Student: The target is a bacterial HicB family antitoxin from a type II toxin-antitoxin system.

Target sequence: MFLAMESKKYVYWQDEEMWLGYLEEFSDYWTQAETEAELKENLVDLYKELTSGQIPNVRRVAELEVL

Starting antibody Fv: VH: QVQLVQSGAEVKKPGASVKVSCKASGYISSKSEFNWMRQAPGQGLEWMGWIKFKDGKTTYADKFQGRVTFTLDTSISTAYMELSRLRSDDTAVYYCARNIPVMLQALIYWGQGTLVTVSS VL: DVVMTQSPLSLPVTLGQPASISCRSSQSLVYSENLQYLHWYLQKPGQSPQLLIYLASNRFSGVPDRFSGSGSGTDFTLKISRVEAEDVGVYYCMQNLKSPITFGQGTKLEIK

Predicted complex (target, then binder):
Amino acid sequence: MFLAMESKKYVYWQDEEMWLGYLEEFSDYWTQAETEAELKENLVDLYKELTSGQIPNVRRVAELEVL
Amino acid sequence: QVQLVQSGAEVKKPGASVKVSCKASGYISSKSEFNWMRQAPGQGLEWMGWIKFKDGKTTYADKFQGRVTFTLDTSISTAYMELSRLRSDDTAVYYCARNIPVMLQALIYWGQGTLVTVSS
Amino acid sequence: DVVMTQSPLSLPVTLGQPASISCRSSQSLVYSENLQYLHWYLQKPGQSPQLLIYLASNRFSGVPDRFSGSGSGTDFTLKISRVEAEDVGVYYCMQNLKSPITFGQGTKLEIK
Repeated sequence: MFLAMESKKYVYWQDEEMWLGYLEEFSDYWTQAETEAELKENLVDLYKELTSGQIPNVRRVAELEVL
Repeated sequence: QVQLVQSGAEVKKPGASVKVSCKASGYISSKSEFNWMRQAPGQGLEWMGWIKFKDGKTTYADKFQGRVTFTLDTSISTAYMELSRLRSDDTAVYYCARNIPVMLQALIYWGQGTLVTVSS
Repeated sequence: DVVMTQSPLSLPVTLGQPASISCRSSQSLVYSENLQYLHWYLQKPGQSPQLLIYLASNRFSGVPDRFSGSGSGTDFTLKISRVEAEDVGVYYCMQNLKSPITFGQGTKLEIK
């Protein structure tokens, strides 16, 4: 059985003591953490929330074949 | 679809207590905080404090310290606010609101509000 | 406590015209050059507040692009480029850089 793995691009930086970042698909939605490892965990949580359908009008990126 | 559903309106006498519930649906990040605000008739919003979803840690605004208690039942994703020794100036709509860690605590989800009327 | 002062408190506007609401804080809301812990909410008549703008200038998902936020430090502005009937309600700024969280007094927008 081959499980589909999905990875997402994210942007991150450090501002003083705070790590900040957002998923590239959802650049309006930032998160923060005390460490880079915690930031990644928060970004995964963020992805789950944004894709849960609980936030209205969240935009998604998709591919359209134009042939 | 409402992400936070609060308990119904309450009428209380001075000196009593009230307990308002706030039930969340869907995914809740462990770092999410349930914030409580109130709004007296014709007036603005006033923050009362918050409780962190995972560990139950609380922060109370100084004005309410000693009269308000926040609790959680994480098994049913429900936050509670209890306000004691009610006075007539506690008459207000009480709101719960929830952040996600994404927004540096911006309050994204708001309950529908619970009117608490304190009268003799 | 950080005091948030809104101006004007009452804002009658003709449909289709622009509107502007000022919010001033008693302390800087800057964490960094790109992080201003100032947020805008709209409370429509009979409804709960809803988020419009977070971190001074970021439109929340689903908010029409006629809404924009700007400013830095202690001076912030919410603008509506063309007011529509659905924009009626009370607008609040909120800061959460410093505890306690504090709101402005509210600006009531009405169609005249």

Tutor: Every structure and every verdict on binding here comes from prediction, with nothing measured.

Student: I'll number each antibody chain sequentially, with H: for heavy and L: for light, and leave target residues unprefixed. What happens with L:V30R and L:Y31L?

Tutor: The modelled interface holds about level. In CDR-L1, the arginine forms a salt bridge with E16 where valine had no steady partner, and leucine takes over the tyrosine's contact with M18. Losses elsewhere, including the bridge from H:K31 to E38, may offset the gain. The starting design stays.

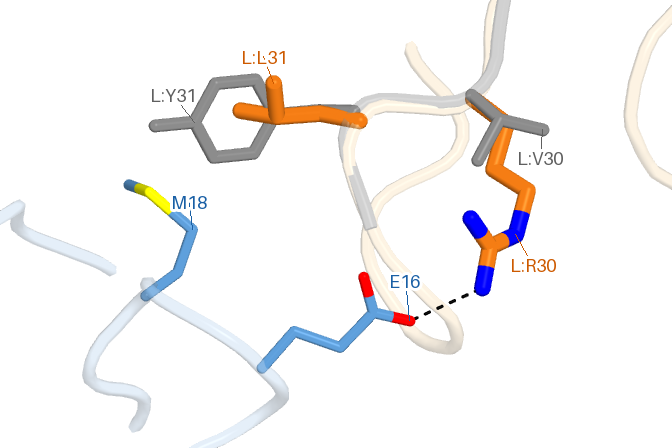
L:Y31L and L:V30R near E16 and M18, with the old binder laid onto the new pose, old side chains gray, new ones orange and target residues blue. Here and below, any dashes link polar atoms that lie close in one sampled model; the discussion ignores those that don't recur across predictions.

Student: What about H:P101L with L:S32T?

Tutor: This pair is expected to make little difference. In CDR-H3, the proline's backbone hydrogen bond to T31 gives way to leucine resting against N42. In CDR-L1, threonine keeps the serine's hydrogen bond to D15 and, being a methyl larger, adds some packing there. Neither change is kept.

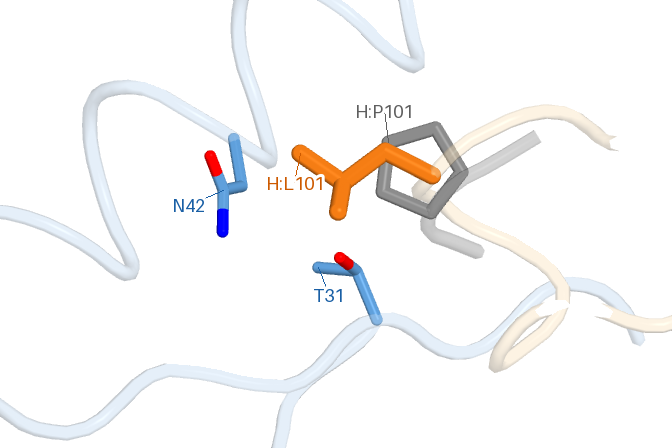
H:P101L beside T31 and N42.

Student: How do H:I100T, L:Y31H and L:S61R fare together?

Tutor: The modelled interface deteriorates. H:I100 lay against E49 and I55, L:Y31 touched M18, and L:S61 in CDR-L2 hydrogen-bonded to Y29 and the N57 backbone. Arginine may be too long for that spot, but the mutant cannot be placed reliably, so its new contacts are unknown.

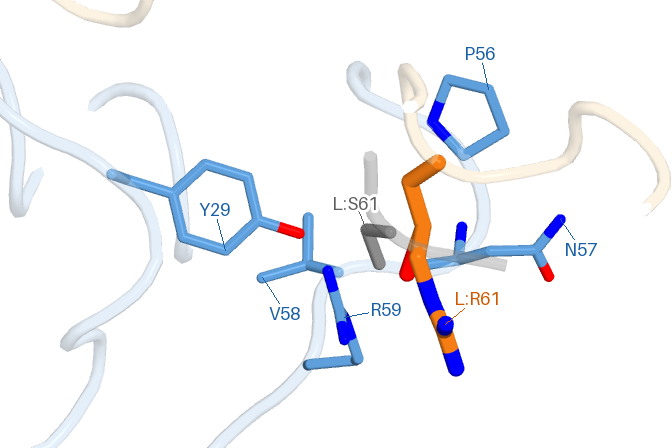
L:S61R with Y29 and the target stretch from P56 to R59.

Student: And H:R98H, H:L104Y and L:S61T?

Tutor: They are expected to hurt. H:R98 in CDR-H3 formed a salt bridge with E49, which a mostly neutral histidine is unlikely to reproduce. H:L104 met Q32, while L:S61 held Y29 and N57. With no trustworthy pose for the mutant, the blame cannot be divided.

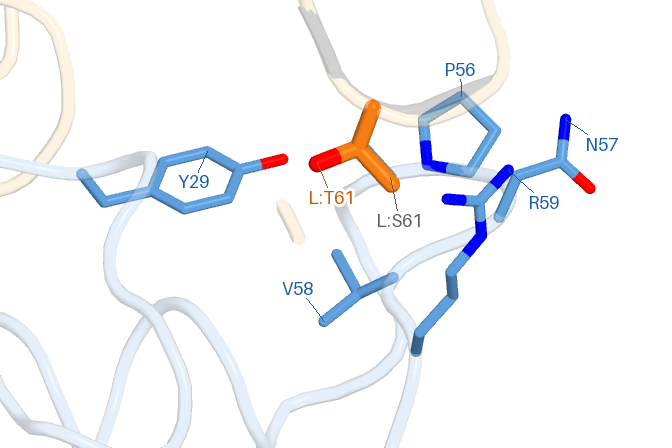
L:S61T near Y29 and N57, with the mutant laid onto the earlier design's pose.

Student: What comes of H:Y27K, H:S29H, H:I100W and L:Y31M?

Tutor: The modelled interface deteriorates, and the pose is uncertain. In CDR-H1, H:Y27 hydrogen-bonded to D45 and lay along K48 and E49 on a target helix, with H:S29 also touching D45. Losing that ring while adding bulk at H:29 and H:100 might spoil the fit against the helix, though the partner of M18 changes too.

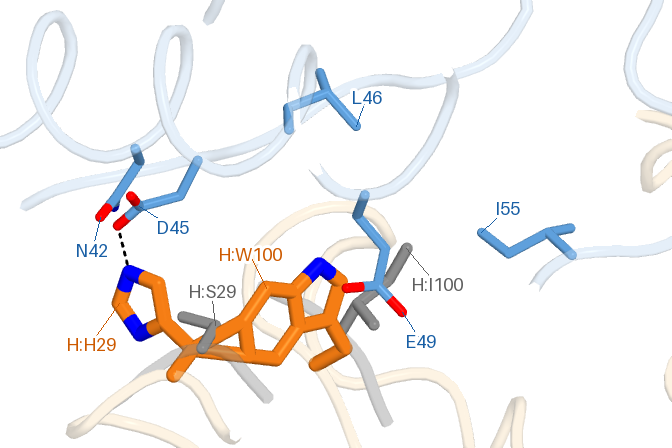
H:I100W and H:S29H among N42, D45, L46, E49 and I55.

Student: What do H:V102A and L:N58R do?

Tutor: The modelled interface improves. The valine in CDR-H3 only grazed W30 and T31, whereas alanine settles against T31 and L46, perhaps because a smaller side chain lets the loop approach. In CDR-L2, asparagine had no steady contact, but the longer arginine reaches the S27 backbone with a hydrogen bond and lies against W30. Either could be responsible, and both enter the best design so far.

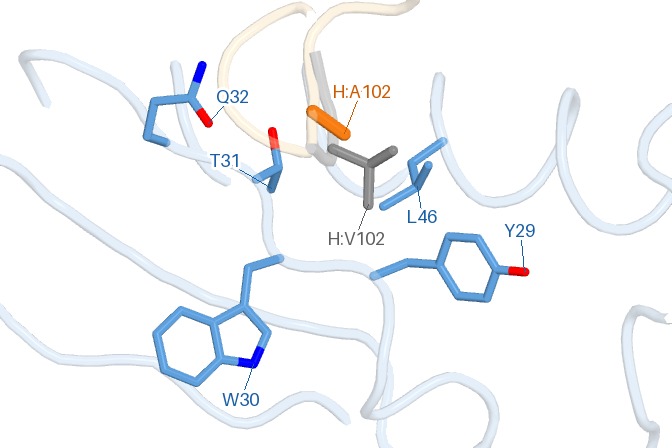
H:V102A with Y29, W30, T31, Q32 and L46.

Student: On that design, what about H:I100S, H:P101L, H:L104F and L:N34L?

Tutor: These are expected to help. H:S100 replaces packing against E49 with a hydrogen bond, although H:R98 loses its bridge there. H:L101 keeps the T31 backbone bond and the N42 contact, and extends to D45. Where leucine met only Q32, H:F104 spreads across L20, W30, T31 and Q32, a partly hydrophobic patch that plausibly suits a flat ring. L:L34 just brushes W13, D15 and L20, where asparagine had no lasting contact. All four carry forward, sharing the credit.

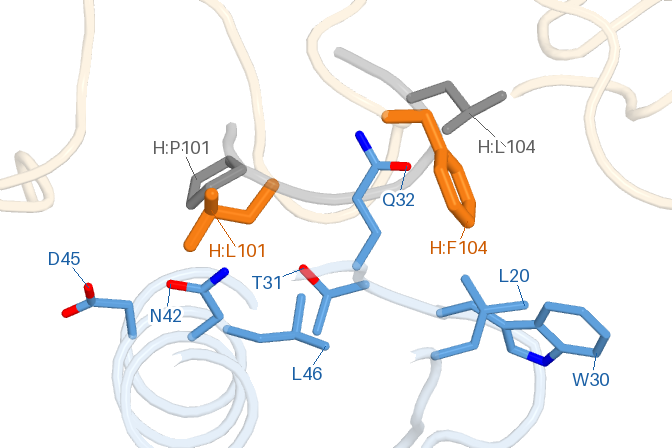
H:P101L and H:L104F with L20, W30, T31, Q32, N42 and D45.

Student: How does a mutant with H:Y27N, H:Y109P and L:S32L compare?

Tutor: Its modelled interface deteriorates sharply, leaving no dependable pose. Each change removes a hydroxyl from a residue that made hydrogen bonds: H:Y27 to D45, H:Y109 to E49 and Q54, and L:S32 to D15. Two rings disappear as well, and proline may distort the base of CDR-H3.

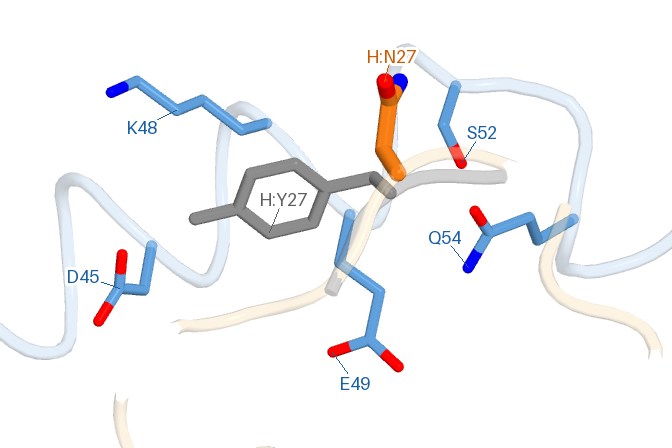
H:Y27N near D45, K48, E49 and Q54, with the mutant laid onto the earlier design's pose.

Student: And H:F104S with L:F60A?

Tutor: That pair is expected to hurt. Serine hydrogen-bonds to Q32 but gives up the ring's contacts with L20, W30 and T31. In CDR-L2, alanine loses the contact L:F60 made with I55. Reduced hydrophobic packing is the likely cost, at either site or both.

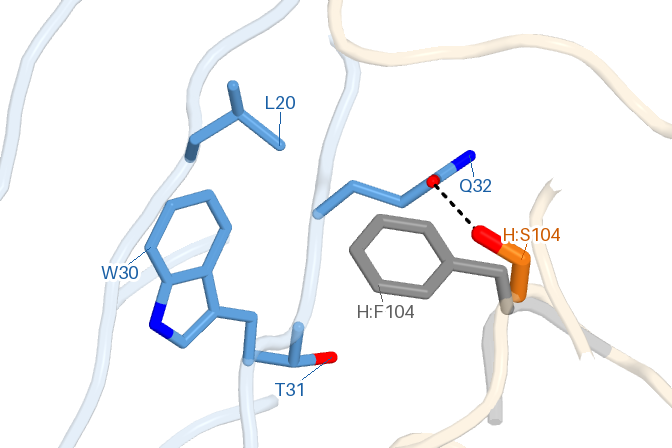
H:F104S facing L20, W30, T31 and Q32.

Student: What if CDR-H1 takes H:Y27H and H:K31H?

Tutor: The modelled interface deteriorates. H:H27 still lies along K48 and E49 but lacks the tyrosine's hydrogen bond to D45. H:K31 had salt bridges to E38 and E41 and a hydrogen bond to N42, while histidine manages only a hydrogen bond to E41. This acidic stretch probably prefers a full positive charge.

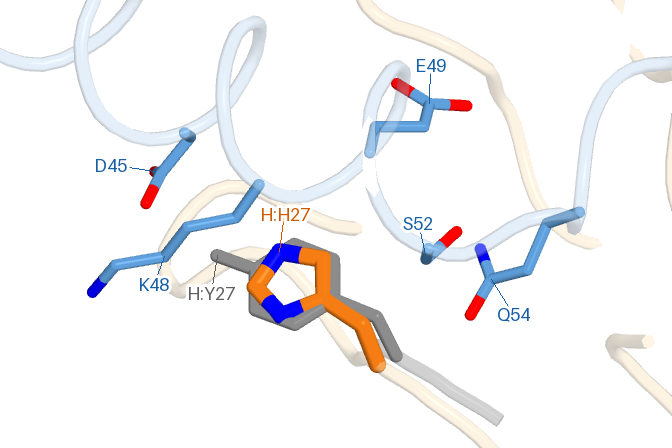
H:Y27H beside D45, K48, E49 and Q54.

Student: What is the outcome for H:L101H, H:F104V and L:S32N?

Tutor: They are expected to hurt badly. H:L101 sat against N42 and D45, H:F104 covered the patch around W30, and L:S32 bonded to D15. Valine may be too short to span that patch, but the mutant's placement is too uncertain to show it.

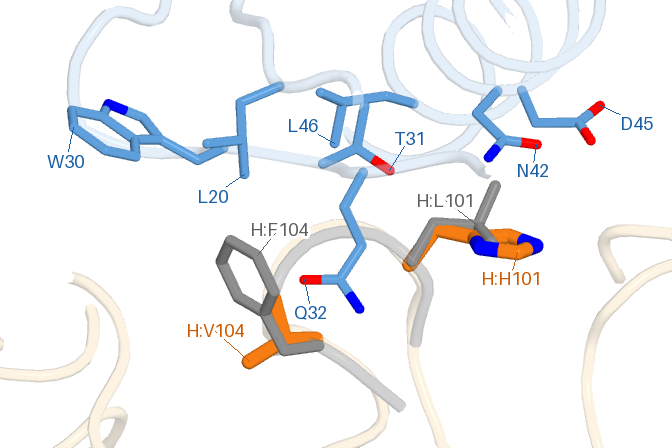
H:L101H and H:F104V with L20, W30, Q32, N42 and D45.

Student: How about H:Y27W, H:K31R, H:L101Y and L:S32G?

Tutor: Here the modelled interface deteriorates greatly. Tryptophan trades the D45 hydrogen bond for packing, and arginine bridges to E41 and D45 instead of E38 and E41. The clearer losses lie elsewhere: H:Y101 drops the T31 backbone bond and the D45 contact, glycine lets go of D15, and H:Y109 loses some of its hold on E49 and Q54. Tyrosine may be too bulky at H:101, though nothing isolates it.

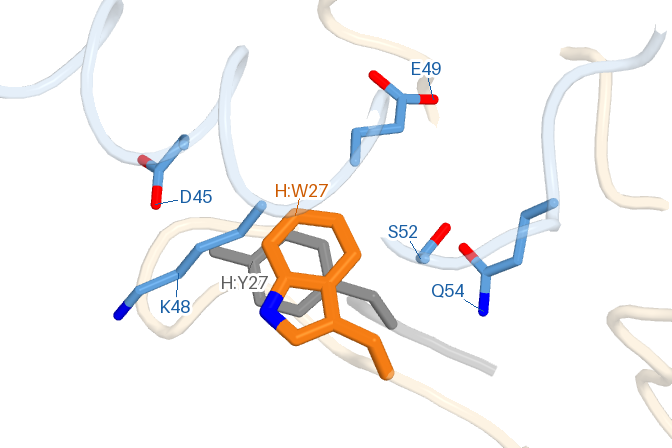
H:Y27W with D45, K48, E49 and Q54.

Student: What follows from H:I108S and L:Y31F?

Tutor: This combination is expected to hurt. Serine loses the hydrophobic contact that H:I108 in CDR-H3 made with I55. L:F31 stays against M18, but no longer touches E16 or hydrogen-bonds to the backbone of E17 and M18, as might be expected without a hydroxyl. Either loss could matter.

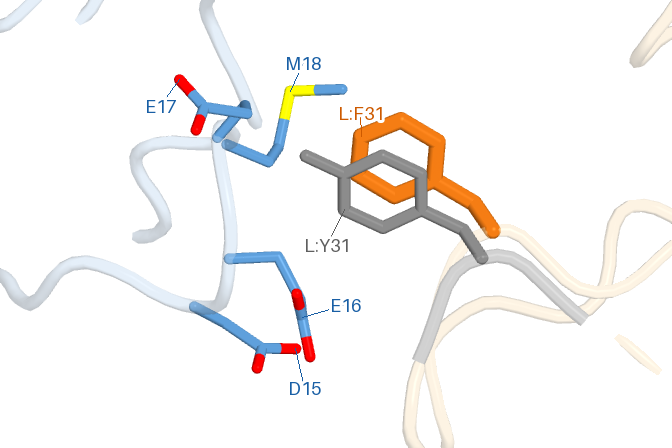
L:Y31F beside D15, E16, E17 and M18.

Student: And H:Y27W, H:M103Y and L:S32T?

Tutor: The modelled interface improves, making this the best design so far. Tryptophan gives up the D45 hydrogen bond but lays its broad ring along D45, K48 and E49. In CDR-H3, methionine touched only Y29, while H:Y103 also reaches I55. L:T32 keeps the D15 hydrogen bond and nestles against D15 and E16. Backbone hydrogen bonds also appear from H:L101 and H:A102 to E49. Since H:Y27W and L:S32T each occur in earlier mutants that bring no gain, it is tempting to credit H:M103Y, but the accompanying changes differ.

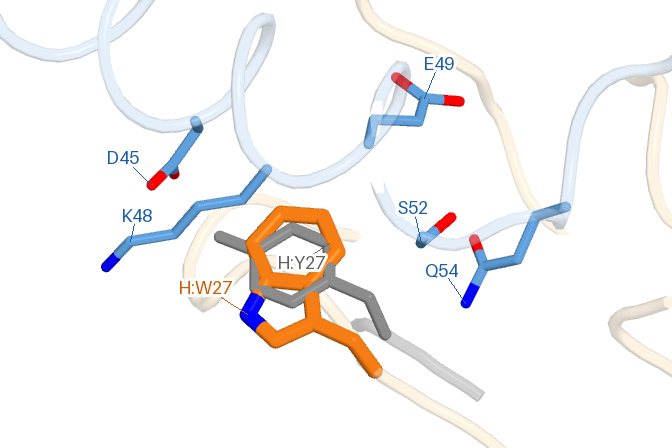
H:Y27W alongside D45, K48, E49, S52 and Q54.

Student: From there, what do H:W27E, H:S29I, H:S100N and L:L34R do?

Tutor: They are expected to hurt a great deal, and no reliable pose emerges. Glutamate would put a negative charge where the ring lay beside D45 and E49, so repulsion is plausible. Isoleucine has no hydroxyl to bond to D45 as H:S29 did. H:S100 had been bonded to E49, while L:L34 only skimmed the target.

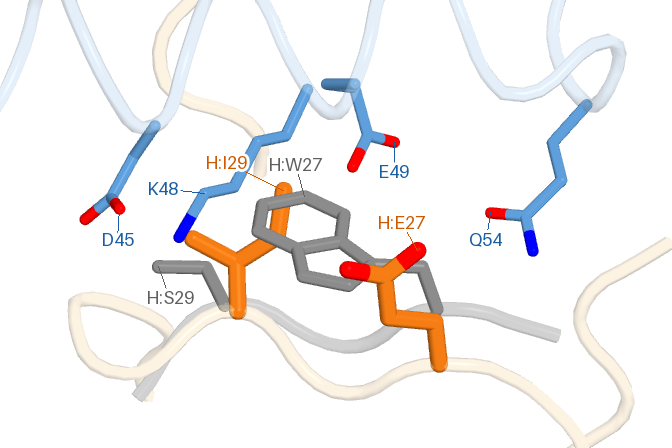
H:W27E and H:S29I near D45, K48, E49 and Q54.

Student: What about H:W27Y, H:F104A and L:S99T?

Tutor: The modelled interface deteriorates. Tyrosine regains the D45 hydrogen bond, but alanine abandons L20, W30 and Q32, and neighbouring H:L101 and H:A102 lose backbone bonds to T31 and E49, respectively. Position L:99 in CDR-L3 makes no steady contact either way. The phenylalanine may help seat the whole loop, although losing tryptophan could contribute.

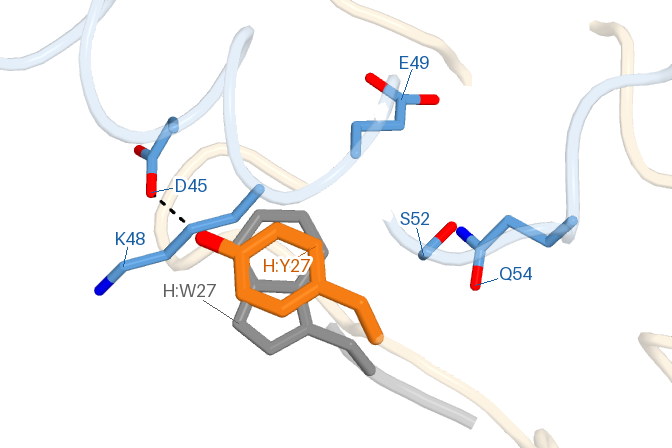
H:W27Y with D45, K48, E49 and Q54.

Student: How do H:W27T, H:K31R and H:L101K turn out?

Tutor: The modelled interface deteriorates steeply. Threonine is probably too small to cover the helix as tryptophan did. H:K31 had engaged E41 and N42, and H:L101 had rested against N42 and D45. A new lysine might seem suited to this acidic surface, yet it does not rescue the combination, and there is no credible pose to explain why.

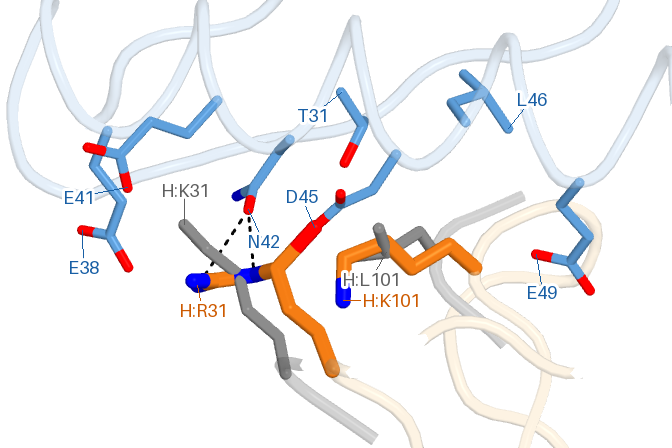
H:L101K and H:K31R among T31, E38, E41, N42, D45 and E49.

Student: And H:S29H, H:Y109K, L:Y31H and L:S61Y?

Tutor: These are expected to hurt severely. They replace the residues that hydrogen-bonded to D45 (H:S29), E49 (H:Y109) and the P56 backbone (L:S61), as well as the ring against M18. Larger side chains may crowd the two serine sites, but the mutant's position on the target is unresolved.

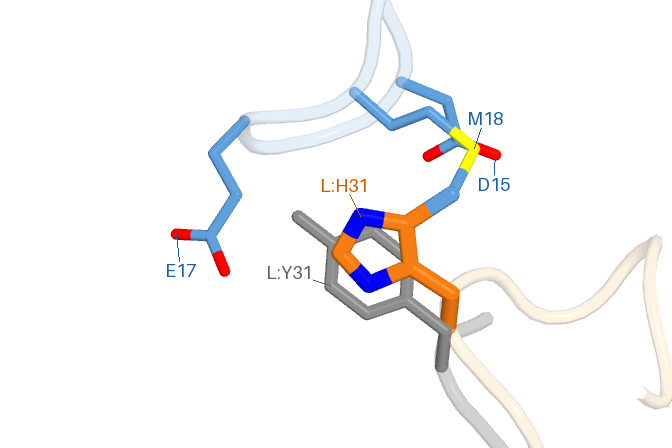
L:Y31H near D15, E17 and M18.

Student: Which design is best overall?

Tutor: The one carrying H:Y27W, H:I100S, H:P101L, H:V102A, H:M103Y, H:L104F, L:S32T, L:N34L and L:N58R. Its modelled interface improves greatly on the start, though confidence in that interface is only moderate.

Its sequence: VH: QVQLVQSGAEVKKPGASVKVSCKASGWISSKSEFNWMRQAPGQGLEWMGWIKFKDGKTTYADKFQGRVTFTLDTSISTAYMELSRLRSDDTAVYYCARNSLAYFQALIYWGQGTLVTVSS VL: DVVMTQSPLSLPVTLGQPASISCRSSQSLVYTELLQYLHWYLQKPGQSPQLLIYLASRRFSGVPDRFSGSGSGTDFTLKISRVEAEDVGVYYCMQNLKSPITFGQGTKLEIK

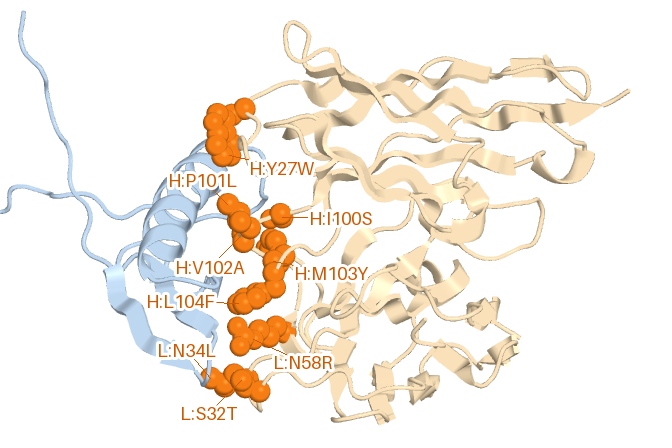
The whole final complex, with the target pale blue, the binder pale orange and side chains that differ from the start as orange spheres.

Student: So what does this target want from a binder?

Tutor: Along the acidic helix, the predictions favor a large aromatic at H:27 over D45, K48 and E49, lysine at H:31 for E41, and hydroxyl groups at H:S29, H:S100 and H:Y109 to bond with D45 and E49. In the middle of CDR-H3, they favor leucine at H:101 and a small alanine at H:102, with backbone bonds to T31 and E49. Two rings follow: tyrosine at H:103 against Y29 and I55, and phenylalanine at H:104 across L20, W30 and Q32. In the light chain, they favor tyrosine at L:31 on M18, a small hydroxyl side chain at L:32 for D15, and L:F60 and L:S61 beside P56.

Because the changes come in groups, the warnings are tentative. The predictions disfavor mutants with small or charged residues at H:27, histidine, tyrosine or lysine at H:101, or a small residue at H:104. They also go against those that replace H:K31, H:Y109 or L:S61, or remove the hydroxyl at L:32. Acidic as this surface is, they favor close packing and well-placed hydrogen bonds more consistently than added positive charge.